Nanobody swaps against a PadR family regulator

A proline in a loop near the target's C-terminus was the site's most distinctive residue, enclosed by three aromatic side chains of the starting nanobody. The target was a DNA-binding PadR family transcriptional regulator from Acidobacteriota, possibly just one domain of it. Every structure and outcome here was computed, and no binding was measured.

Target sequence: MSDEVKLSHTAAMILQAVNIGYLYGFSVMELTGLPSGTVYPALRRLERDGLIRSQWEKQSLADEELRPPRKYYKLTRTGERAIVVVLKRYPLLAKLTPASEESLSKELPA

Starting nanobody: EVQLVESGGGLVQAGGSLRLSCVASGITLGDGMMAWYRQPPGNERDWVATIFGSYTQYADSVKGRFTVSRDNAKNTLYLQMNSLEPEDTATYYCWDYRNRIWGQGTLVTVSS

Computed backbone of the complex, before any changes:
């Protein structure tokens, strides 16, 4: 019962941002309004705790956009289960709008 | 390819009912987390309802009037909309959290 993963409101917000398609640190910052000094340490902790994992973009995508490859994040299976708990505890996070179709089509699908 | 296709929208008088469908292809929905959003004309997409397993969640504006459900045999997510009001006029979209994909939308127009 009380052995479930517990996340601060800030960490829950960041995990939900990743869940709804904001896969880069900068896009999580834009969605949440949180500063980099909050977002990047939280992403690091979420990954350490097994709720997300990071991957690098394909080099071909970065070359097409004339920039270095970027690190992006995905939920693990444990992270997906944690989202259920997050939305029960913080119901207003369900109101955040997932990333646009154009943004999603440029990222690696599952 | 993974696709979500909404249907069931249309013109309805205030007080009426509609049932929207979102059929998935290329994946099995199962008990995964999915949601309905809507975009009123000239506005941003607003959350309507979420379903995950047996748990459901609704926006305050639709609570008691809308019901989200799914039929795994038909690989389909539903939104039953009752007591429709003109403020419910919007394009309705389904969203699949795991695959991070939107449907193309179905228009609902509620006339007074």
């Amino acid at each position: 019962m009380s052995d479930e993963v517990k996340l601060s409101h800030t960490a829950a917000m960041i995990l939900q941002a990743v869940n709804i398609g904001y896969l880069y640190g900068f896009s999580v910052m834009e969605l949440t309004g949180l500063p980099s000094g909050t977002v990047y340490p939280a992403l690091r902790r979420l990954e350490r705790d097994g709720l997300i994992r990071s991957q690098w973009e394909k080099q071909s995508l970065a070359d097409e956009e004339l920039r270095p490859p970027r690190k992006y994040y995905k939920l693990t299976r444990t992270g997906e289960r944690a989202i259920v708990v997050v939305l029960k505890r913080y119901p207003l996070l369900a109101k955040l709008t997932p990333a646009s179709e154009e943004s999603l089509s440029k990222e690696l699908p599952a | 390819e993974v696709q979500l296709v909404e249907s069931g929208g249309g013109l309805v008088q205030a007080g009426g009912s509609l049932r929207l469908s979102c059929v998935a292809s290329g994946i099995t929905l199962g008990d995964g987390m999915m949601a309905w959003y809507r975009q009123p004309p000239g506005n941003e997409r607003d959350w309507v309802a979420t379903i995950f397993g047996s748990y459901t969640q609704y926006a305050d504006s639709v609570k008691g009037r809308f019901t989200v459900s799914r039929d795994n045999a038909k690989n389909t997510l539903y939104l039953q909309m009752n007591s429709l009001e003109p403020e419910d006029t919007a394009t309705y979209y389904c969203w699949d959290y795991r695959n991070r994909i939107w449907g193309q939308g179905t228009l609902v127009t509620v006339s007074s």

Numbering ran sequentially along each chain, without an antibody scheme. That proline, target P98, met binder Y37, W95 and W102. The binder's CDR2 lay along the target helix bearing V84, L87 and K88, while CDR3 reached target N19, I20 and E80. Each design was built on the running best and compared with it. All swaps were in the binder.

The first design was R100->Q, at a CDR3 arginine that rested against target G21 and L23. The prediction hardly moved, and the swap was not kept. Glutamine hydrogen bonded to the backbone of target N19 and G21, perhaps an even trade for the old packing.

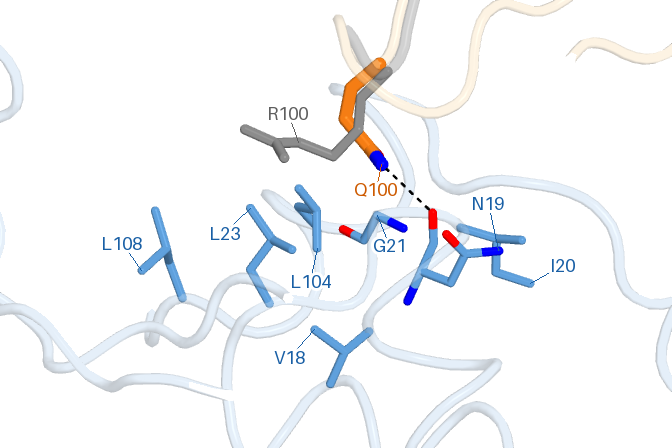
R100->Q near target N19, G21 and L23, with the old side chain gray, the new one orange and target residues blue. Dashes in these pictures mark polar contacts in a single prediction; the text counts only contacts that most of the models share.

W95->Y/Y97->R/R100->L changed three CDR3 residues, which had touched target I20, P98 and L104, then N19 and I20, and G21 and L23, respectively. A large predicted loss followed. The binder could not be placed reliably, so there were no new contacts to read and no single swap to blame.

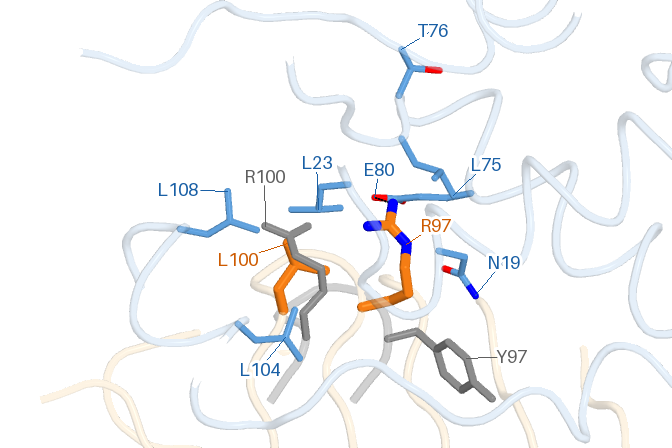
Y97->R/R100->L near target N19, L23 and E80.

Q57->I replaced a CDR2 glutamine that hydrogen bonded to the backbone of target L87. This was a predicted gain and became the running best. Isoleucine packed against target P91, and binder F52 reached target L87, although CDR3 shed some packing. A branched hydrocarbon probably suited this nonpolar patch better than an amide did.

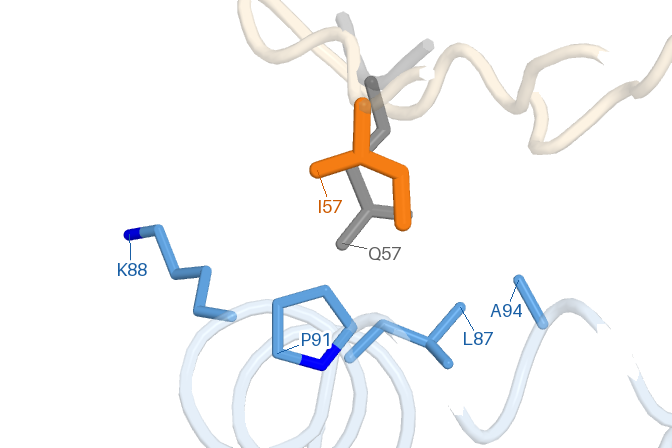
Q57->I near target L87, P91 and A94.

In Y55->F/I57->V/Y97->W, the CDR2 tyrosine had packed and hydrogen bonded with target K88, the isoleucine had touched target P91, and the CDR3 tyrosine target I20. The combination produced a large predicted loss. No dependable pose emerged, leaving the cause unresolved.

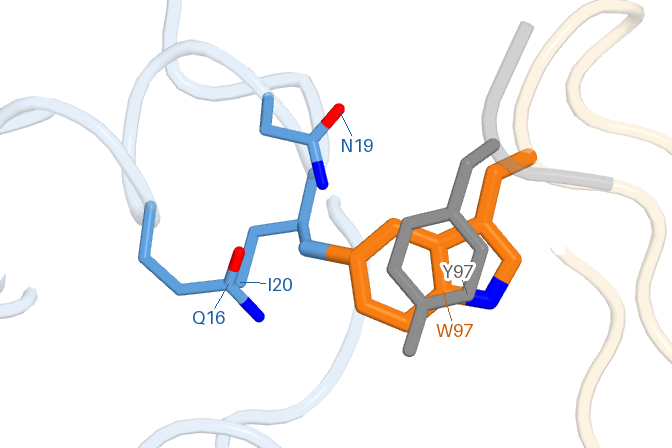
Y97->W near target Q16, N19 and I20.

W95->I took out the tryptophan spanning target I20, P98 and L104. The predicted loss was large. Isoleucine reached only P98, and binder W102 lost its hydrogen bond to the backbone of target A99. The broad indole apparently bridged helix and loop in a way the smaller side chain could not.

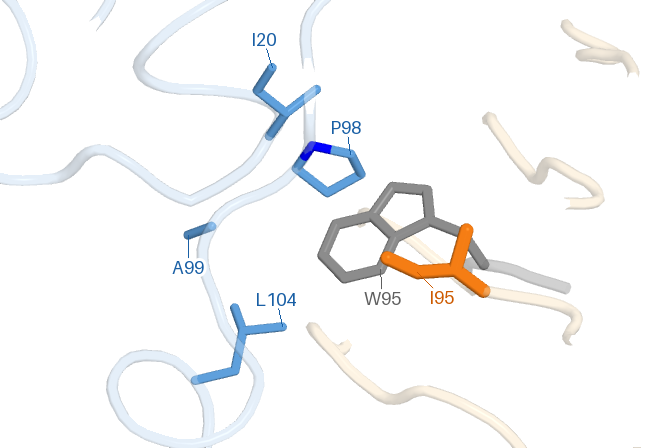
W95->I near target I20, P98 and L104.

F52->R altered a CDR2 ring lying on target V84, L87 and K88. It brought a large predicted loss, with no trustworthy placement of the binder. A positive charge may have been unwelcome on this nonpolar patch, close to target R81 and K88.

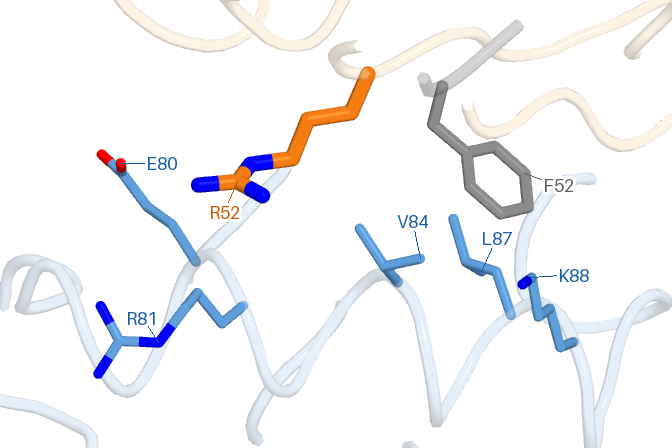
F52->R near target R81, V84, L87 and K88.

Y97->Q replaced the ring contacting target I20. The prediction stayed level, and the running best stood. Glutamine packed and hydrogen bonded with target N19, which may have offset the loss of the ring and of some neighboring contacts.

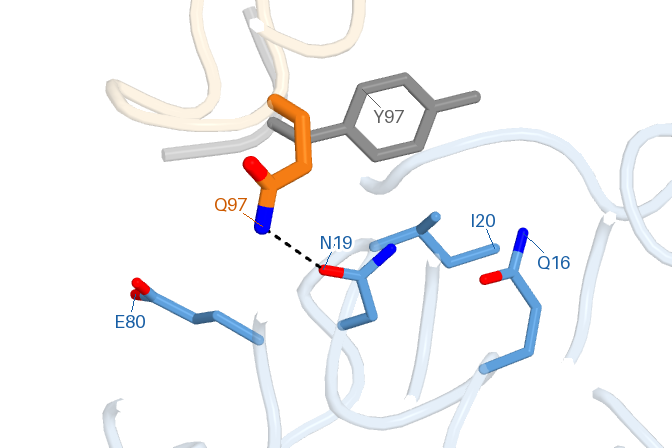
Y97->Q near target N19 and I20.

Y55->F, now alone, removed the hydroxyl from the tyrosine that packed and hydrogen bonded with target K88. A predicted gain made this the running best. Phenylalanine spread across target V84, L87 and K88, while binder F52 traded target L87 for E80. The hydrogen bond seemed dispensable, and the ring may have settled better without it.

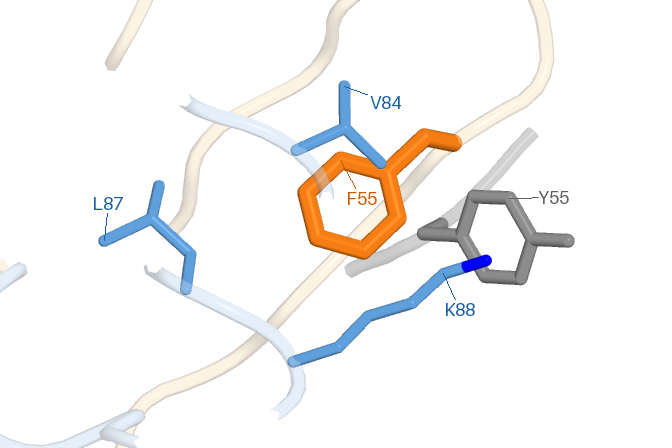
Y55->F near target V84, L87 and K88.

R100->T shortened an arginine that by then touched only target L23. With no appreciable predicted change, it was set aside. Threonine met target G21 instead, again suggesting that little depended on this arginine.

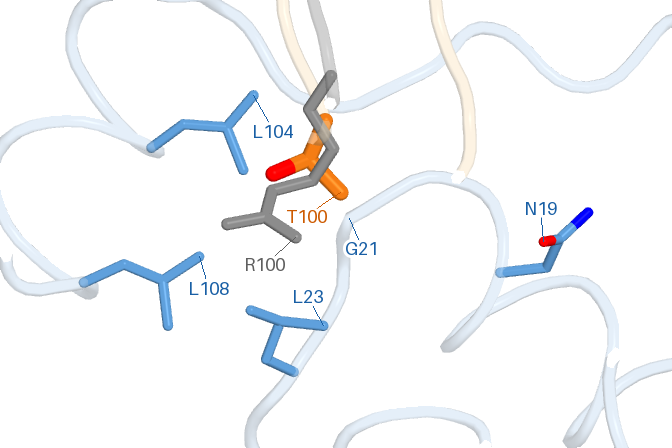
R100->T near target G21 and L23.

F55->W/I57->S/W95->M changed the ring on target V84, L87 and K88, the isoleucine on L87 and P91, and the tryptophan on P98. The result was a large predicted loss and an uncertain pose. Removing W95 had been costly before, but any of the three swaps could have contributed.

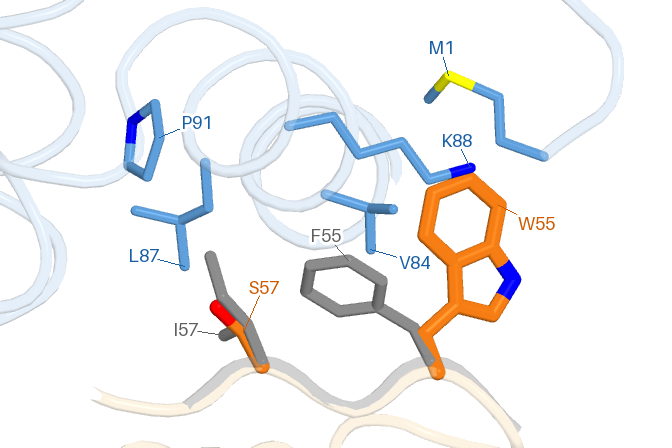
F55->W/I57->S, laid onto the earlier design's pose, near target V84, L87, K88 and P91.

Y97->S put a small polar residue in place of the ring on target N19 and I20. The models showed a large loss. Serine hydrogen bonded to both the side chain and backbone of N19 but did no packing. That missing packing might have mattered, since glutamine had retained some, though the contacts did not fully explain the size of the drop.

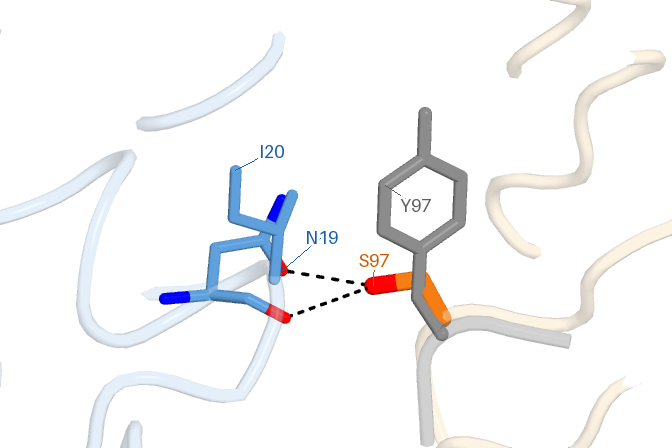
Y97->S near target N19 and I20.

F52->Q exchanged the ring touching target E80 and V84 for an amide. It was predicted to be neutral and was not carried forward. Glutamine still packed against V84, suggesting that arginine's earlier trouble lay in its charge or length rather than the absence of a ring.

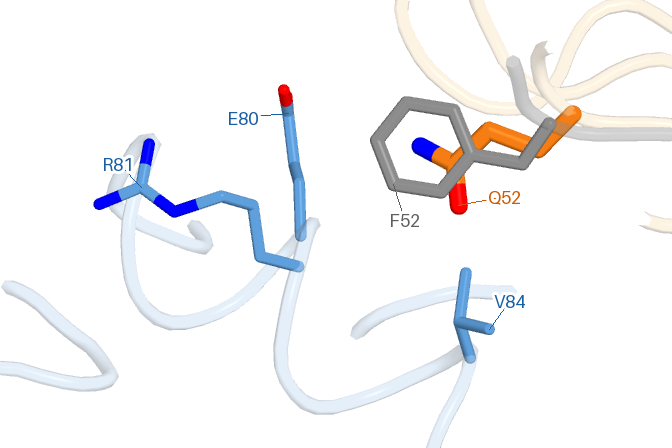
F52->Q near target E80 and V84.

F52->Y/F55->Y/I57->P added hydroxyls to the two rings along the target's V84 helix and replaced the isoleucine on target L87 and P91. Together they gave a predicted loss. Both tyrosines still touched the helix, but proline made no lasting contact. The vacated P91 patch was a plausible cause, as was the return to tyrosine at binder position 55.

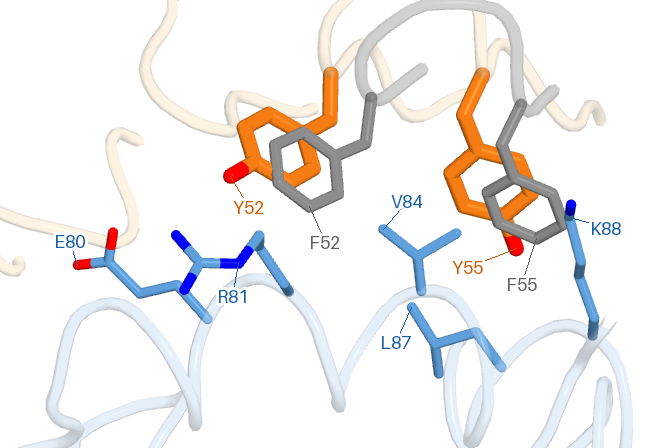
F52->Y/F55->Y near target V84, L87 and K88.

F55->M substituted a flexible chain for the ring covering target V84, L87 and K88. A large loss was predicted. Methionine missed L87, while binder I57 came away from target P91 and binder W47 from target K95. The swap may have unsettled the neighboring packing, so hydrophobicity alone was apparently not enough here.

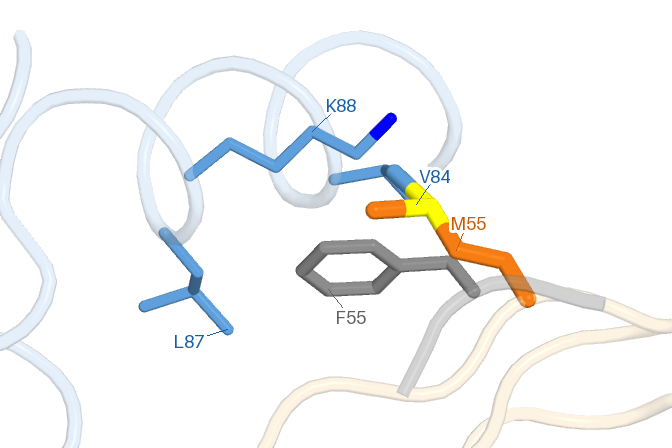
F55->M near target V84, L87 and K88.

F55->N/Y97->S/R100->T replaced that same ring, the tyrosine on target N19 and I20, and the arginine on target L23. This design made a predicted gain and became the running best. Asparagine touched only target K88, and threonine merely grazed target L104. Serine again made its hydrogen bonds to target N19, but now packed against it too. Binder M33 picked up target I20 and L87, and binder Y37 reached target T97. The smaller side chains may have let the binder reseat, with M33 covering what the rings had left. Since serine alone had been costly, threonine neutral and asparagine untested alone, the credit belonged to the combination.

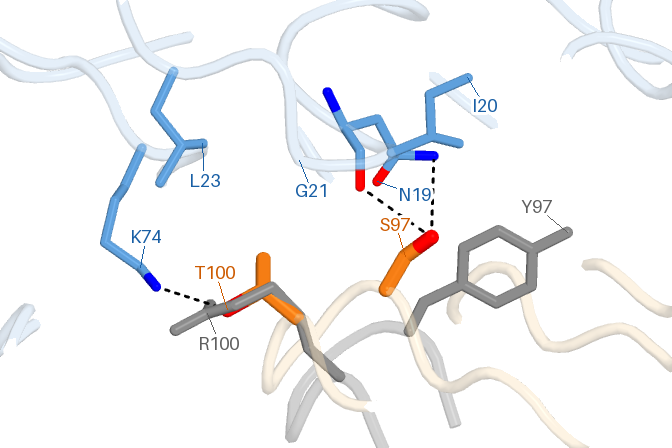
Y97->S/R100->T near target N19, I20, G21 and L23.

F52->W enlarged the ring that once more lay on target V84, L87 and K88. The outcome was a predicted loss. Tryptophan kept those contacts and added a hydrogen bond to the V84 backbone, but binder I57 lost target A94. Its bulk may have nudged CDR2 out of position.

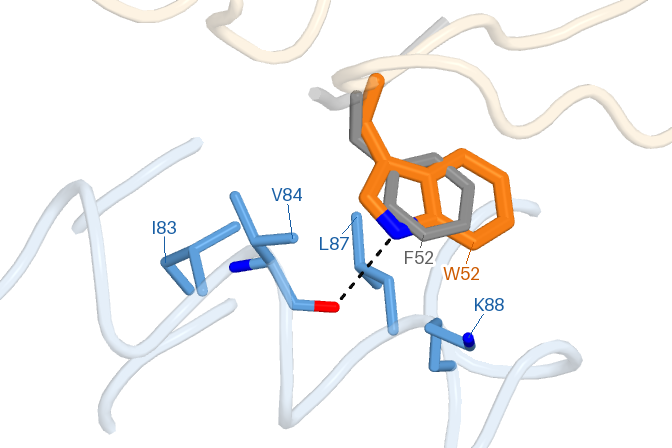
F52->W near target V84, L87 and K88.

N55->A/R98->Q/T100->K changed the asparagine on target K88, a CDR3 arginine salt bridged to target E80 beside R77, and the threonine grazing target L104. The predicted loss was large. Alanine and glutamine scarcely reached their partners, and binder M33 left target I20, although lysine made new contacts with target N19, G21, L104 and L108. The broken salt bridge was a likely contributor, but no design tested it separately.

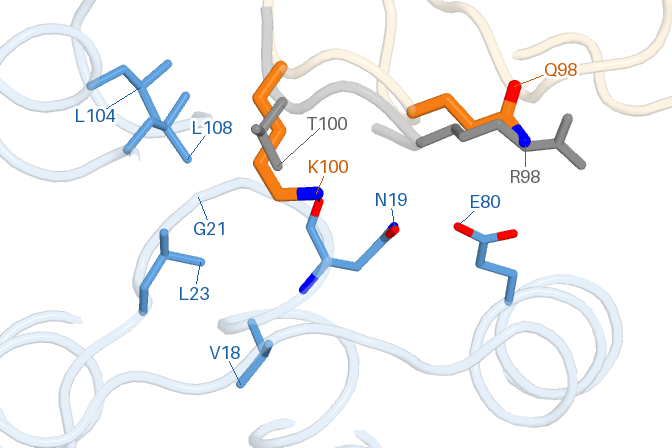
R98->Q/T100->K near target N19, G21, E80 and L104.

The best design overall carried Y55->N/Q57->I/Y97->S/R100->T. It represented a large predicted gain over the start, with a confidently modelled interface.

Final nanobody: EVQLVESGGGLVQAGGSLRLSCVASGITLGDGMMAWYRQPPGNERDWVATIFGSNTIYADSVKGRFTVSRDNAKNTLYLQMNSLEPEDTATYYCWDSRNTIWGQGTLVTVSS

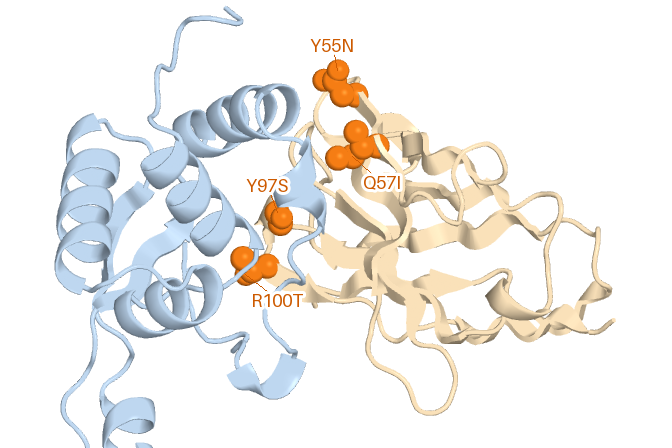
The final complex, with the target pale blue, the binder pale orange and side chains differing from the start as orange spheres.

For this target, the predictions favored a broad aromatic at binder position 95, bridging target I20, P98 and L104, and a branched hydrophobe at position 57 against target P91. Position 52 accepted phenylalanine or glutamine on target V84, while arginine and tryptophan were best avoided. Binder R98 on target E80 seemed worth keeping. So did framework Y37, R45, W47 and W102, which held the target from A94 to E101 but were never varied.

The other positions depended on context. At binder position 55, phenylalanine was favored over tyrosine and methionine, and asparagine served in combination. Position 97 fared best when it packed against target N19 or I20, and serine was favored only alongside N55 and T100. Position 100 tolerated arginine, glutamine or threonine. Added hydrogen bonds were a poor guide to predicted gains, particularly when they came at the expense of packing.